User: What chemical problem does this site on the flagella cluster protein from Halobacteria pose for a 71-residue minibinder?

Target: MEELDVSEGFDVHEYRYGLKLVKEDRETMHLENRDGEFACPACGKPFGKLFVSEKRTNSFGDPGCPFCLVRTDDELLLLTHPSP

Starting binder: QPKYKLKIDVTPKKDSEEVKVRITLLDENDRVLFSSENYFRMKKGQSFQITVAIYRKGKRVGIKSVRVTLN

Predicted complex (target, then binder):
Amino acid sequence: MEELDVSEGFDVHEYRYGLKLVKEDRETMHLENRDGEFACPACGKPFGKLFVSEKRTNSFGDPGCPFCLVRTDDELLLLTHPSP
Amino acid sequence: QPKYKLKIDVTPKKDSEEVKVRITLLDENDRVLFSSENYFRMKKGQSFQITVAIYRKGKRVGIKSVRVTLN
Repeated sequence: MEELDVSEGFDVHEYRYGLKLVKEDRETMHLENRDGEFACPACGKPFGKLFVSEKRTNSFGDPGCPFCLVRTDDELLLLTHPSP
Repeated sequence: QPKYKLKIDVTPKKDSEEVKVRITLLDENDRVLFSSENYFRMKKGQSFQITVAIYRKGKRVGIKSVRVTLN
């Protein structure tokens, strides 16, 4: 199982074979981890959904499950960890 | 590898509690270089684990410390 490498920022093109792009606008992306192929860079466990944002302020509502936040120089990543 | 890693357990005391996670990057003089605010709604009694990891990319110089606050 491959962990997302965000040490140089997040590059969706490198993970397109296992991440499904659900929604995108100028500053955000919503992605799904197909079949749990990738591990979360924060906790090392497979994640469900990945939200990527270039915004300084983000509102997520109720995630409904545990989650990880990953901060790079330019992006906030939110990775959900729903129970099996 | 992340530069900083924090694990935070949150258990809201009220339904629909708004939780703010502020991530602040500071220089060697404790001046704010960057700040972001991330808001969540959470239900009373529902435990959440939030892991915050900070990765430095490129050449953002001057970061000495990271402050994570919850409100």

Advisor: The binder has to satisfy the backbone hydrogen bonds of exposed chain edges and cover a hydrophobic patch with a charged rim. Its third strand pairs with the target's Arg56 to Gly61 stretch, and its fourth with the target's Phe67 to Arg71 strand. The patch includes target Phe60, Phe67 and Leu69. All structures and binding outcomes here are computed predictions rather than measurements.

User: What does the binder edit pair Ser36→Asp/Gln49→Asp do?

Advisor: It gives a predicted gain, and this candidate becomes the incumbent, the design that further edits build on. Binder Ser36 rests against target Arg56, whereas Asp36 forms a salt bridge with target Arg71. Binder Asp49 keeps the backbone pairing with target Phe67 and adds contact with target Pro66. Charge pairing plausibly helps, though neither edit is tested alone.

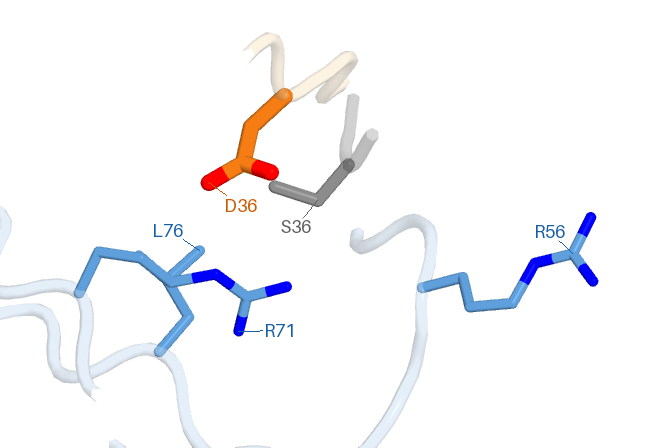
Binder Ser36→Asp is shown with target Arg56, Arg71 and Leu76, the old side chain in gray, the new in orange and the target's residues in blue. Dashes in these pictures mark polar contacts in a single prediction; the text follows the consensus of the predictions, so the two can differ.

User: What about Phe40→Lys/Thr51→Trp?

Advisor: The predicted loss is large. In the third strand, binder Phe40 covers target Phe60, Pro63 and Phe67; lysine instead hydrogen-bonds to the backbone of target Cys65. In the fourth, binder Trp51 reaches target Cys43 but loses the backbone bond to target Phe67, and the binder shifts. Both a charge at the hydrophobic patch and the added bulk could be costly.

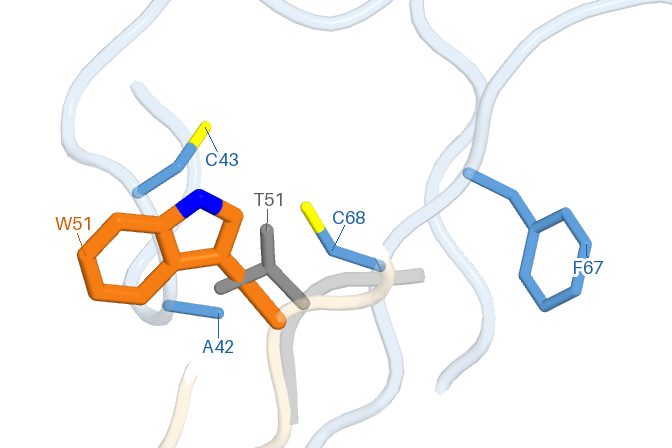
Binder Thr51→Trp is shown with target Ala42, Cys43, Phe67 and Cys68.

User: And Asp36→Met/Lys57→Ser?

Advisor: This candidate is less likely to bind, by the model. Methionine gives up the salt bridge to target Arg71 and only grazes target Leu76. Serine, in a binder loop, preserves the backbone bond to target Asp73, so the missing charge pair is the likelier cause.

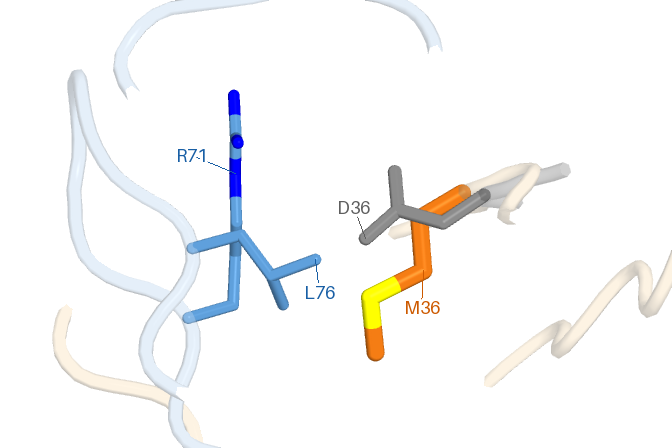
Binder Asp36→Met appears beside target Arg71 and Leu76.

User: How does Glu18→Gly/Tyr55→Ala fare?

Advisor: It brings a predicted loss. Glycine removes the second strand's hydrogen bond to target Ser59. Alanine still touches target Val6 and pairs with target Arg71, but lacks the tyrosine's contacts with target Pro41 and Val70. The binder shifts, perhaps because both side chains help seat it.

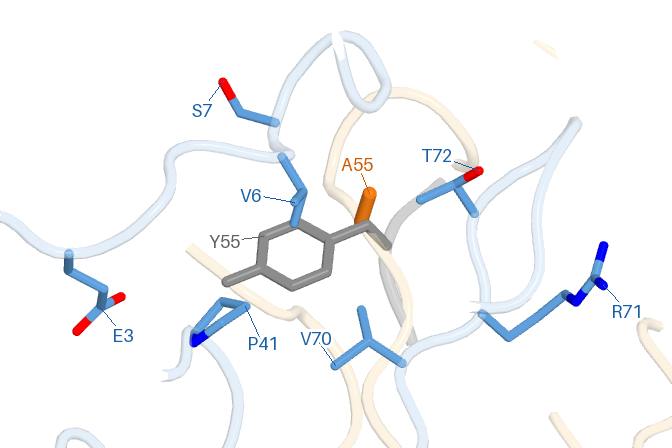
Binder Tyr55→Ala is drawn among target residues including Val6, Pro41, Val70 and Thr72.

User: What happens with Arg41→Ala/Thr51→Leu?

Advisor: By the model, binding becomes less likely. Alanine retains the contacts with target Gly61 and Asp62. Leucine loses threonine's contact with target Cys68 and its backbone bond to target Phe67, which suggests poorer strand pairing.

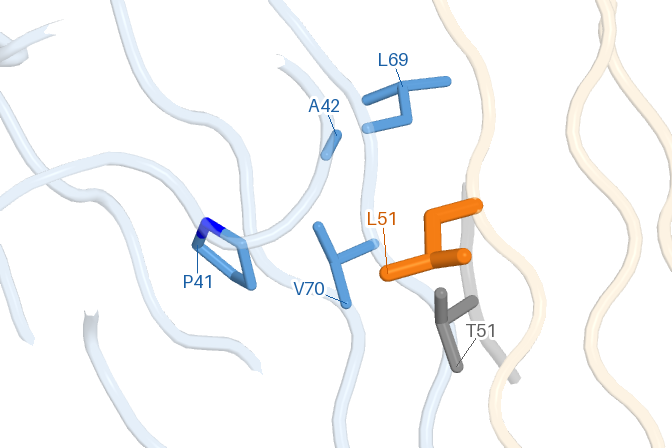
Binder Thr51→Leu is shown with target Pro41, Ala42, Leu69 and Val70, the old binder overlaid on the new pose.

User: And Phe34→Ile/Arg41→Tyr?

Advisor: The result is a predicted loss. Isoleucine still lies against target Arg71, and tyrosine still pairs with target Gly61. However, target Asp62 loses its contacts with binder position 41 and binder Gln46. Removing a positive charge beside that aspartate may contribute.

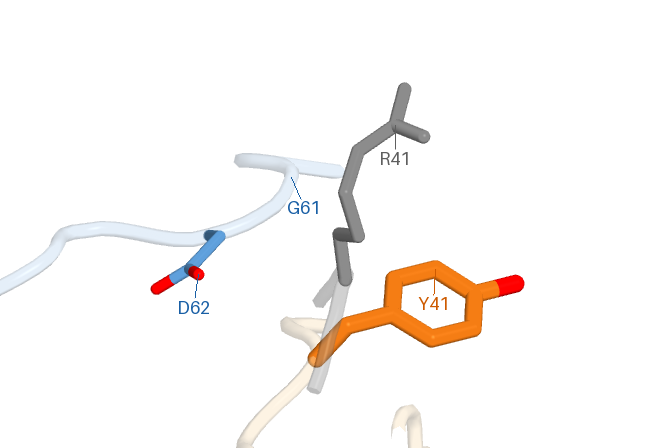
Binder Arg41→Tyr appears with target Gly61 and Asp62.

User: What does Phe34→Lys/Ala53→Asn do?

Advisor: It makes binding less likely, by the model. Lysine gains a salt bridge to target Asp74 but sits near the like charge of target Arg71. Asparagine hydrogen-bonds to the backbone of target Pro41, while alanine's backbone bonds to target Leu69 and Arg71 disappear. Repulsion or disrupted pairing could each explain it.

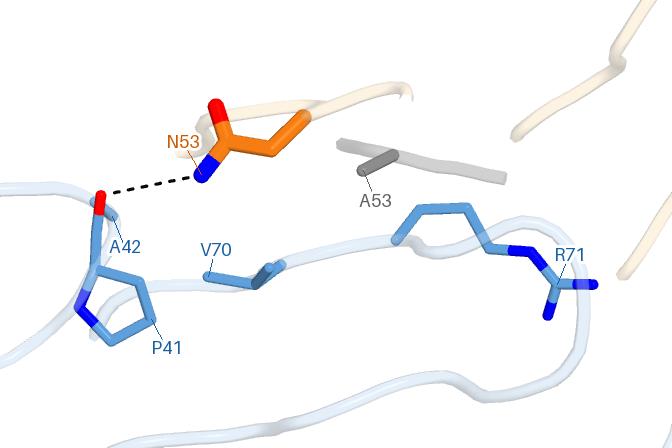
Binder Ala53→Asn is shown with target Pro41, Ala42, Val70 and Arg71, the old binder overlaid on the new pose.

User: How about Phe40→Ile/Arg41→Trp?

Advisor: A predicted loss follows. Isoleucine touches target Phe60 and Pro63 but not target Phe67, so it probably covers the patch less well than a ring. Tryptophan keeps arginine's contacts, though without the charge.

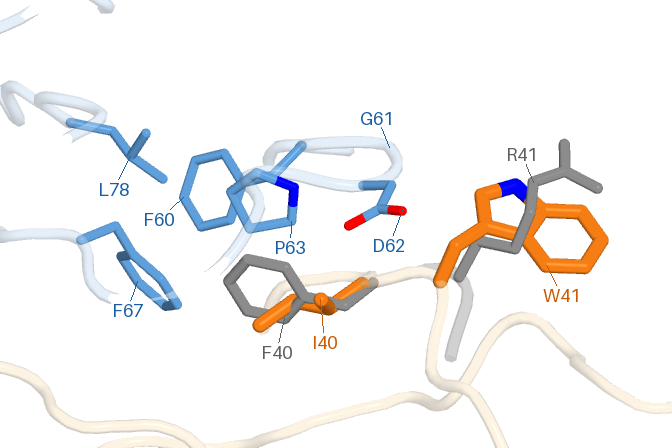
Binder Phe40→Ile/Arg41→Trp is drawn with target Phe60, Gly61, Asp62, Pro63, Phe67 and Leu78.

User: And Glu37→Asn/Asn38→Ile?

Advisor: The model rates it less likely to bind than the incumbent. Binder Asn37 gains backbone pairing with target Arg56 and Asn58, which glutamate only brushes. Binder Ile38 reaches target Leu69 but forfeits asparagine's hydrogen bonds to target Asn58. Those polar bonds may matter more than the added hydrophobic contact.

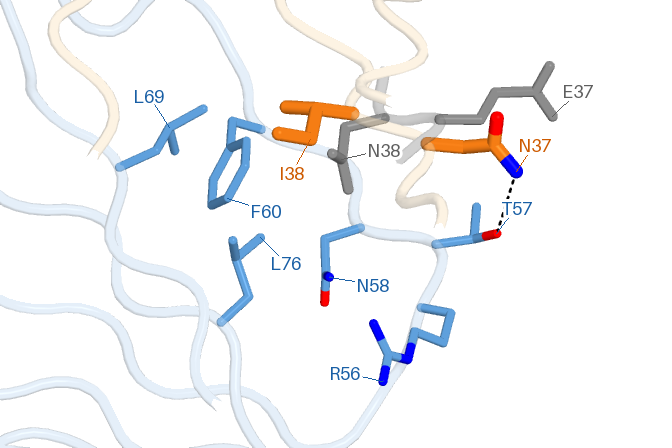
Binder Glu37→Asn/Asn38→Ile appears with target Arg56, Thr57, Asn58, Phe60, Leu69 and Leu76.

User: What comes of Lys3→Trp/Ala53→Glu?

Advisor: It is a predicted loss. Lysine skims target Ala42 and Cys43, while tryptophan finds no lasting contact. Glutamate loses alanine's contact with target Ala42 and its backbone bond to target Leu69, and the binder moves. As with asparagine, the inference is that binder position 53 suits a small side chain.

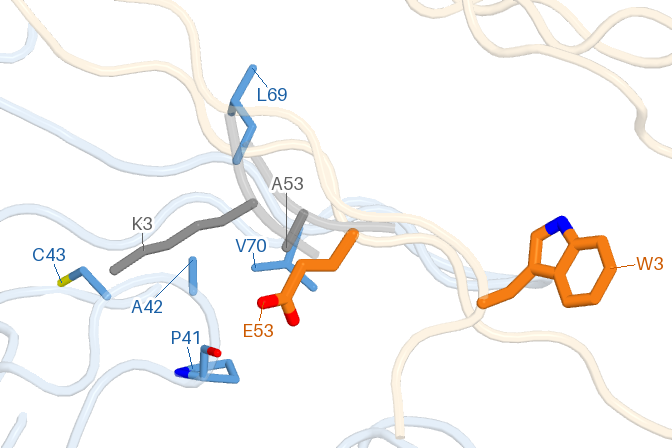
Binder Lys3→Trp/Ala53→Glu is shown with target Pro41, Ala42, Cys43, Leu69 and Val70.

User: How does Phe34→Met/Tyr39→Phe fare?

Advisor: It is more likely to bind, by the model, and becomes the incumbent. Methionine takes over the contact with target Arg71. Phenylalanine, like tyrosine, lies on target Thr57 and Ser59, so the hydroxyl seems dispensable. Elsewhere, binder Glu37 gains a backbone hydrogen bond to target Thr57, and binder Ile54 meets target Arg71. The edited residues' own contacts do not explain the gain.

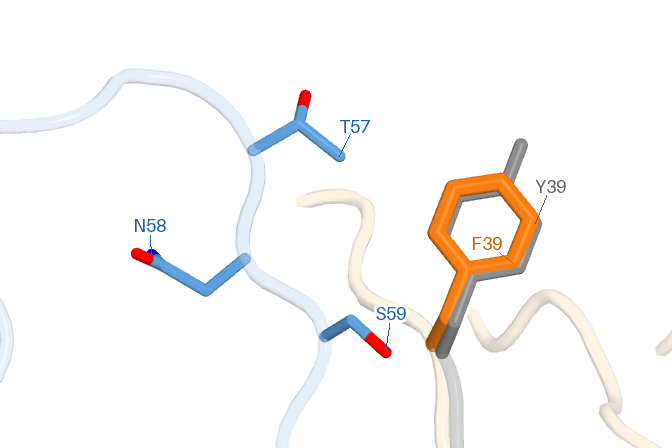
Binder Tyr39→Phe appears beside target Thr57, Asn58 and Ser59.

User: What about Lys5→Arg/Ile54→Val?

Advisor: Against the new incumbent, it is a predicted loss. Neither residue at binder position 5 holds a stable target contact, and valine still touches target Arg71. Binder Asn38 loses its hydrogen bonds to target Asn58, so the effect may be indirect.

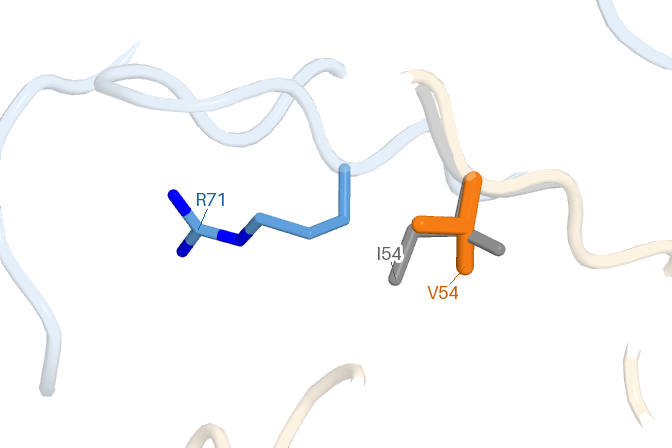
Binder Ile54→Val is drawn with target Arg71.

User: And Thr51→Val/Gly58→Thr?

Advisor: This candidate is far less likely to bind, by the model. Valine resembles threonine in shape but lacks its hydroxyl, and loses the backbone bond to target Phe67, as tryptophan and leucine do. Binder Thr58 loses only glycine's faint contact with target Ser7, although replacing a loop glycine could strain the backbone. The two effects cannot be separated.

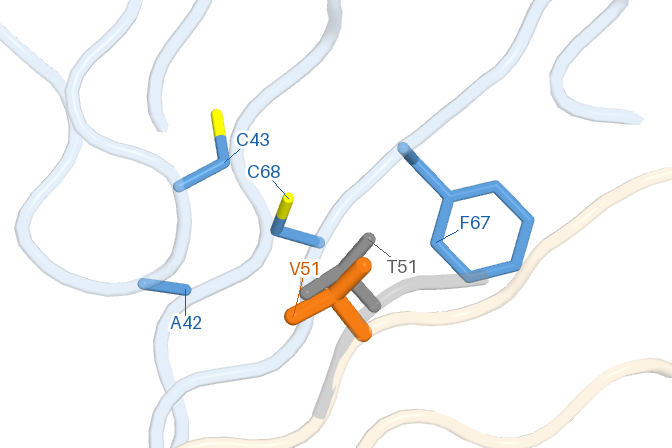
Binder Thr51→Val is shown with target Ala42, Cys43, Phe67 and Cys68.

User: What does Arg41→Lys/Asp49→Asn do?

Advisor: It produces a predicted loss. Lysine preserves the contacts with target Gly61, while asparagine keeps the pairing with target Phe67 but leaves target Pro66. Hydrogen bonds to target Thr57, Ser59 and the backbone of target Asn58 also go, suggesting that mild edits can disturb distant contacts.

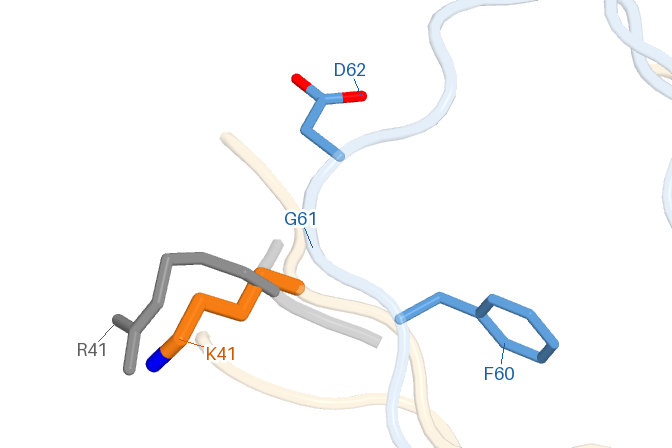
Binder Arg41→Lys appears with target Phe60, Gly61 and Asp62.

User: And Arg41→Lys/Lys57→Arg?

Advisor: Binding is less likely, by the model. Both positions keep their charge and their backbone bonds, to target Gly61 and Asp73 respectively. Binder Glu37 loses its hydrogen bond to target Thr57, and binder Arg56 its bond to target Thr72, but the local contacts offer no clear cause.

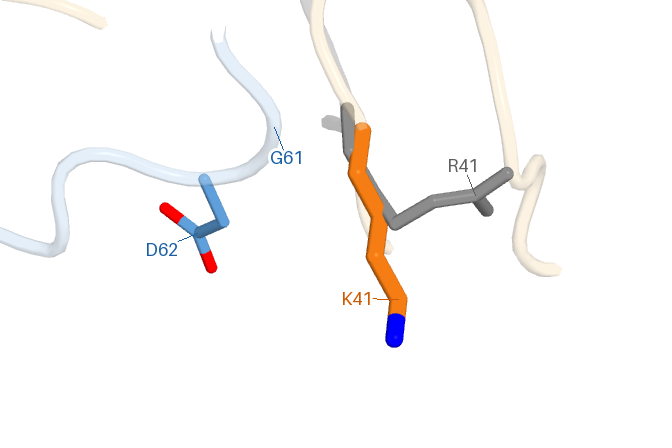
Binder Arg41→Lys is drawn beside target Gly61 and Asp62.

User: How about Ile50→Leu/Arg56→Gln?

Advisor: That gives a predicted loss. Leucine, like isoleucine, covers target Phe67 and Leu69. In the loop, binder Arg56 forms a salt bridge with target Asp73 and bonds to the backbone of target Thr72, whereas neutral glutamine hardly reaches that aspartate. Losing these polar links is a plausible cause.

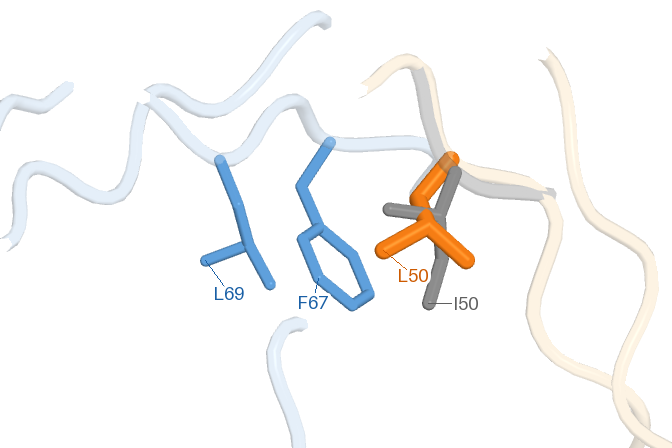
Binder Ile50→Leu is shown with target Phe67 and Leu69.

User: Which design comes out best overall?

Advisor: The incumbent carrying Phe34→Met/Ser36→Asp/Tyr39→Phe/Gln49→Asp does, with a large predicted gain over the start and a confidently modelled interface.

Its sequence: QPKYKLKIDVTPKKDSEEVKVRITLLDENDRVLMSDENFFRMKKGQSFDITVAIYRKGKRVGIKSVRVTLN

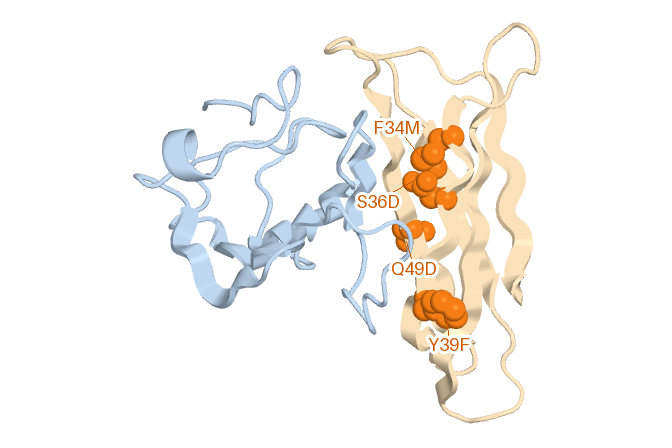
The final complex has the target in pale blue and the binder in pale orange, with side chains that differ from the start as orange spheres.

User: So what does this target want from a binder?

Advisor: The predictions favor two strands that pair with the target's backbone, through binder positions 39 and 41 in one and 49, 51, 53 and 55 in the other. Side-chain preferences are inferences, because every candidate carries paired edits.

Over the hydrophobic patch, they favor an aromatic ring at binder position 40 and an aliphatic residue at 50. Nearby, they favor binder Asn38 for hydrogen bonding, Phe39 and Tyr55 for ring contacts, and compact Thr51 and Ala53 for close pairing. At the rim, they favor binder Asp36 and an uncharged Met34 beside target Arg71, binder Arg56 opposite target Asp73, and binder Asp49 by target Pro66.

They disfavor lysine or a smaller hydrophobe at binder position 40, hydrophobic replacements at 51, larger polar residues at 53, and removing either salt bridge. Binder Arg41 and Gly58 also look worth keeping, since every candidate replacing them shows a predicted loss, though their contacts do not establish why.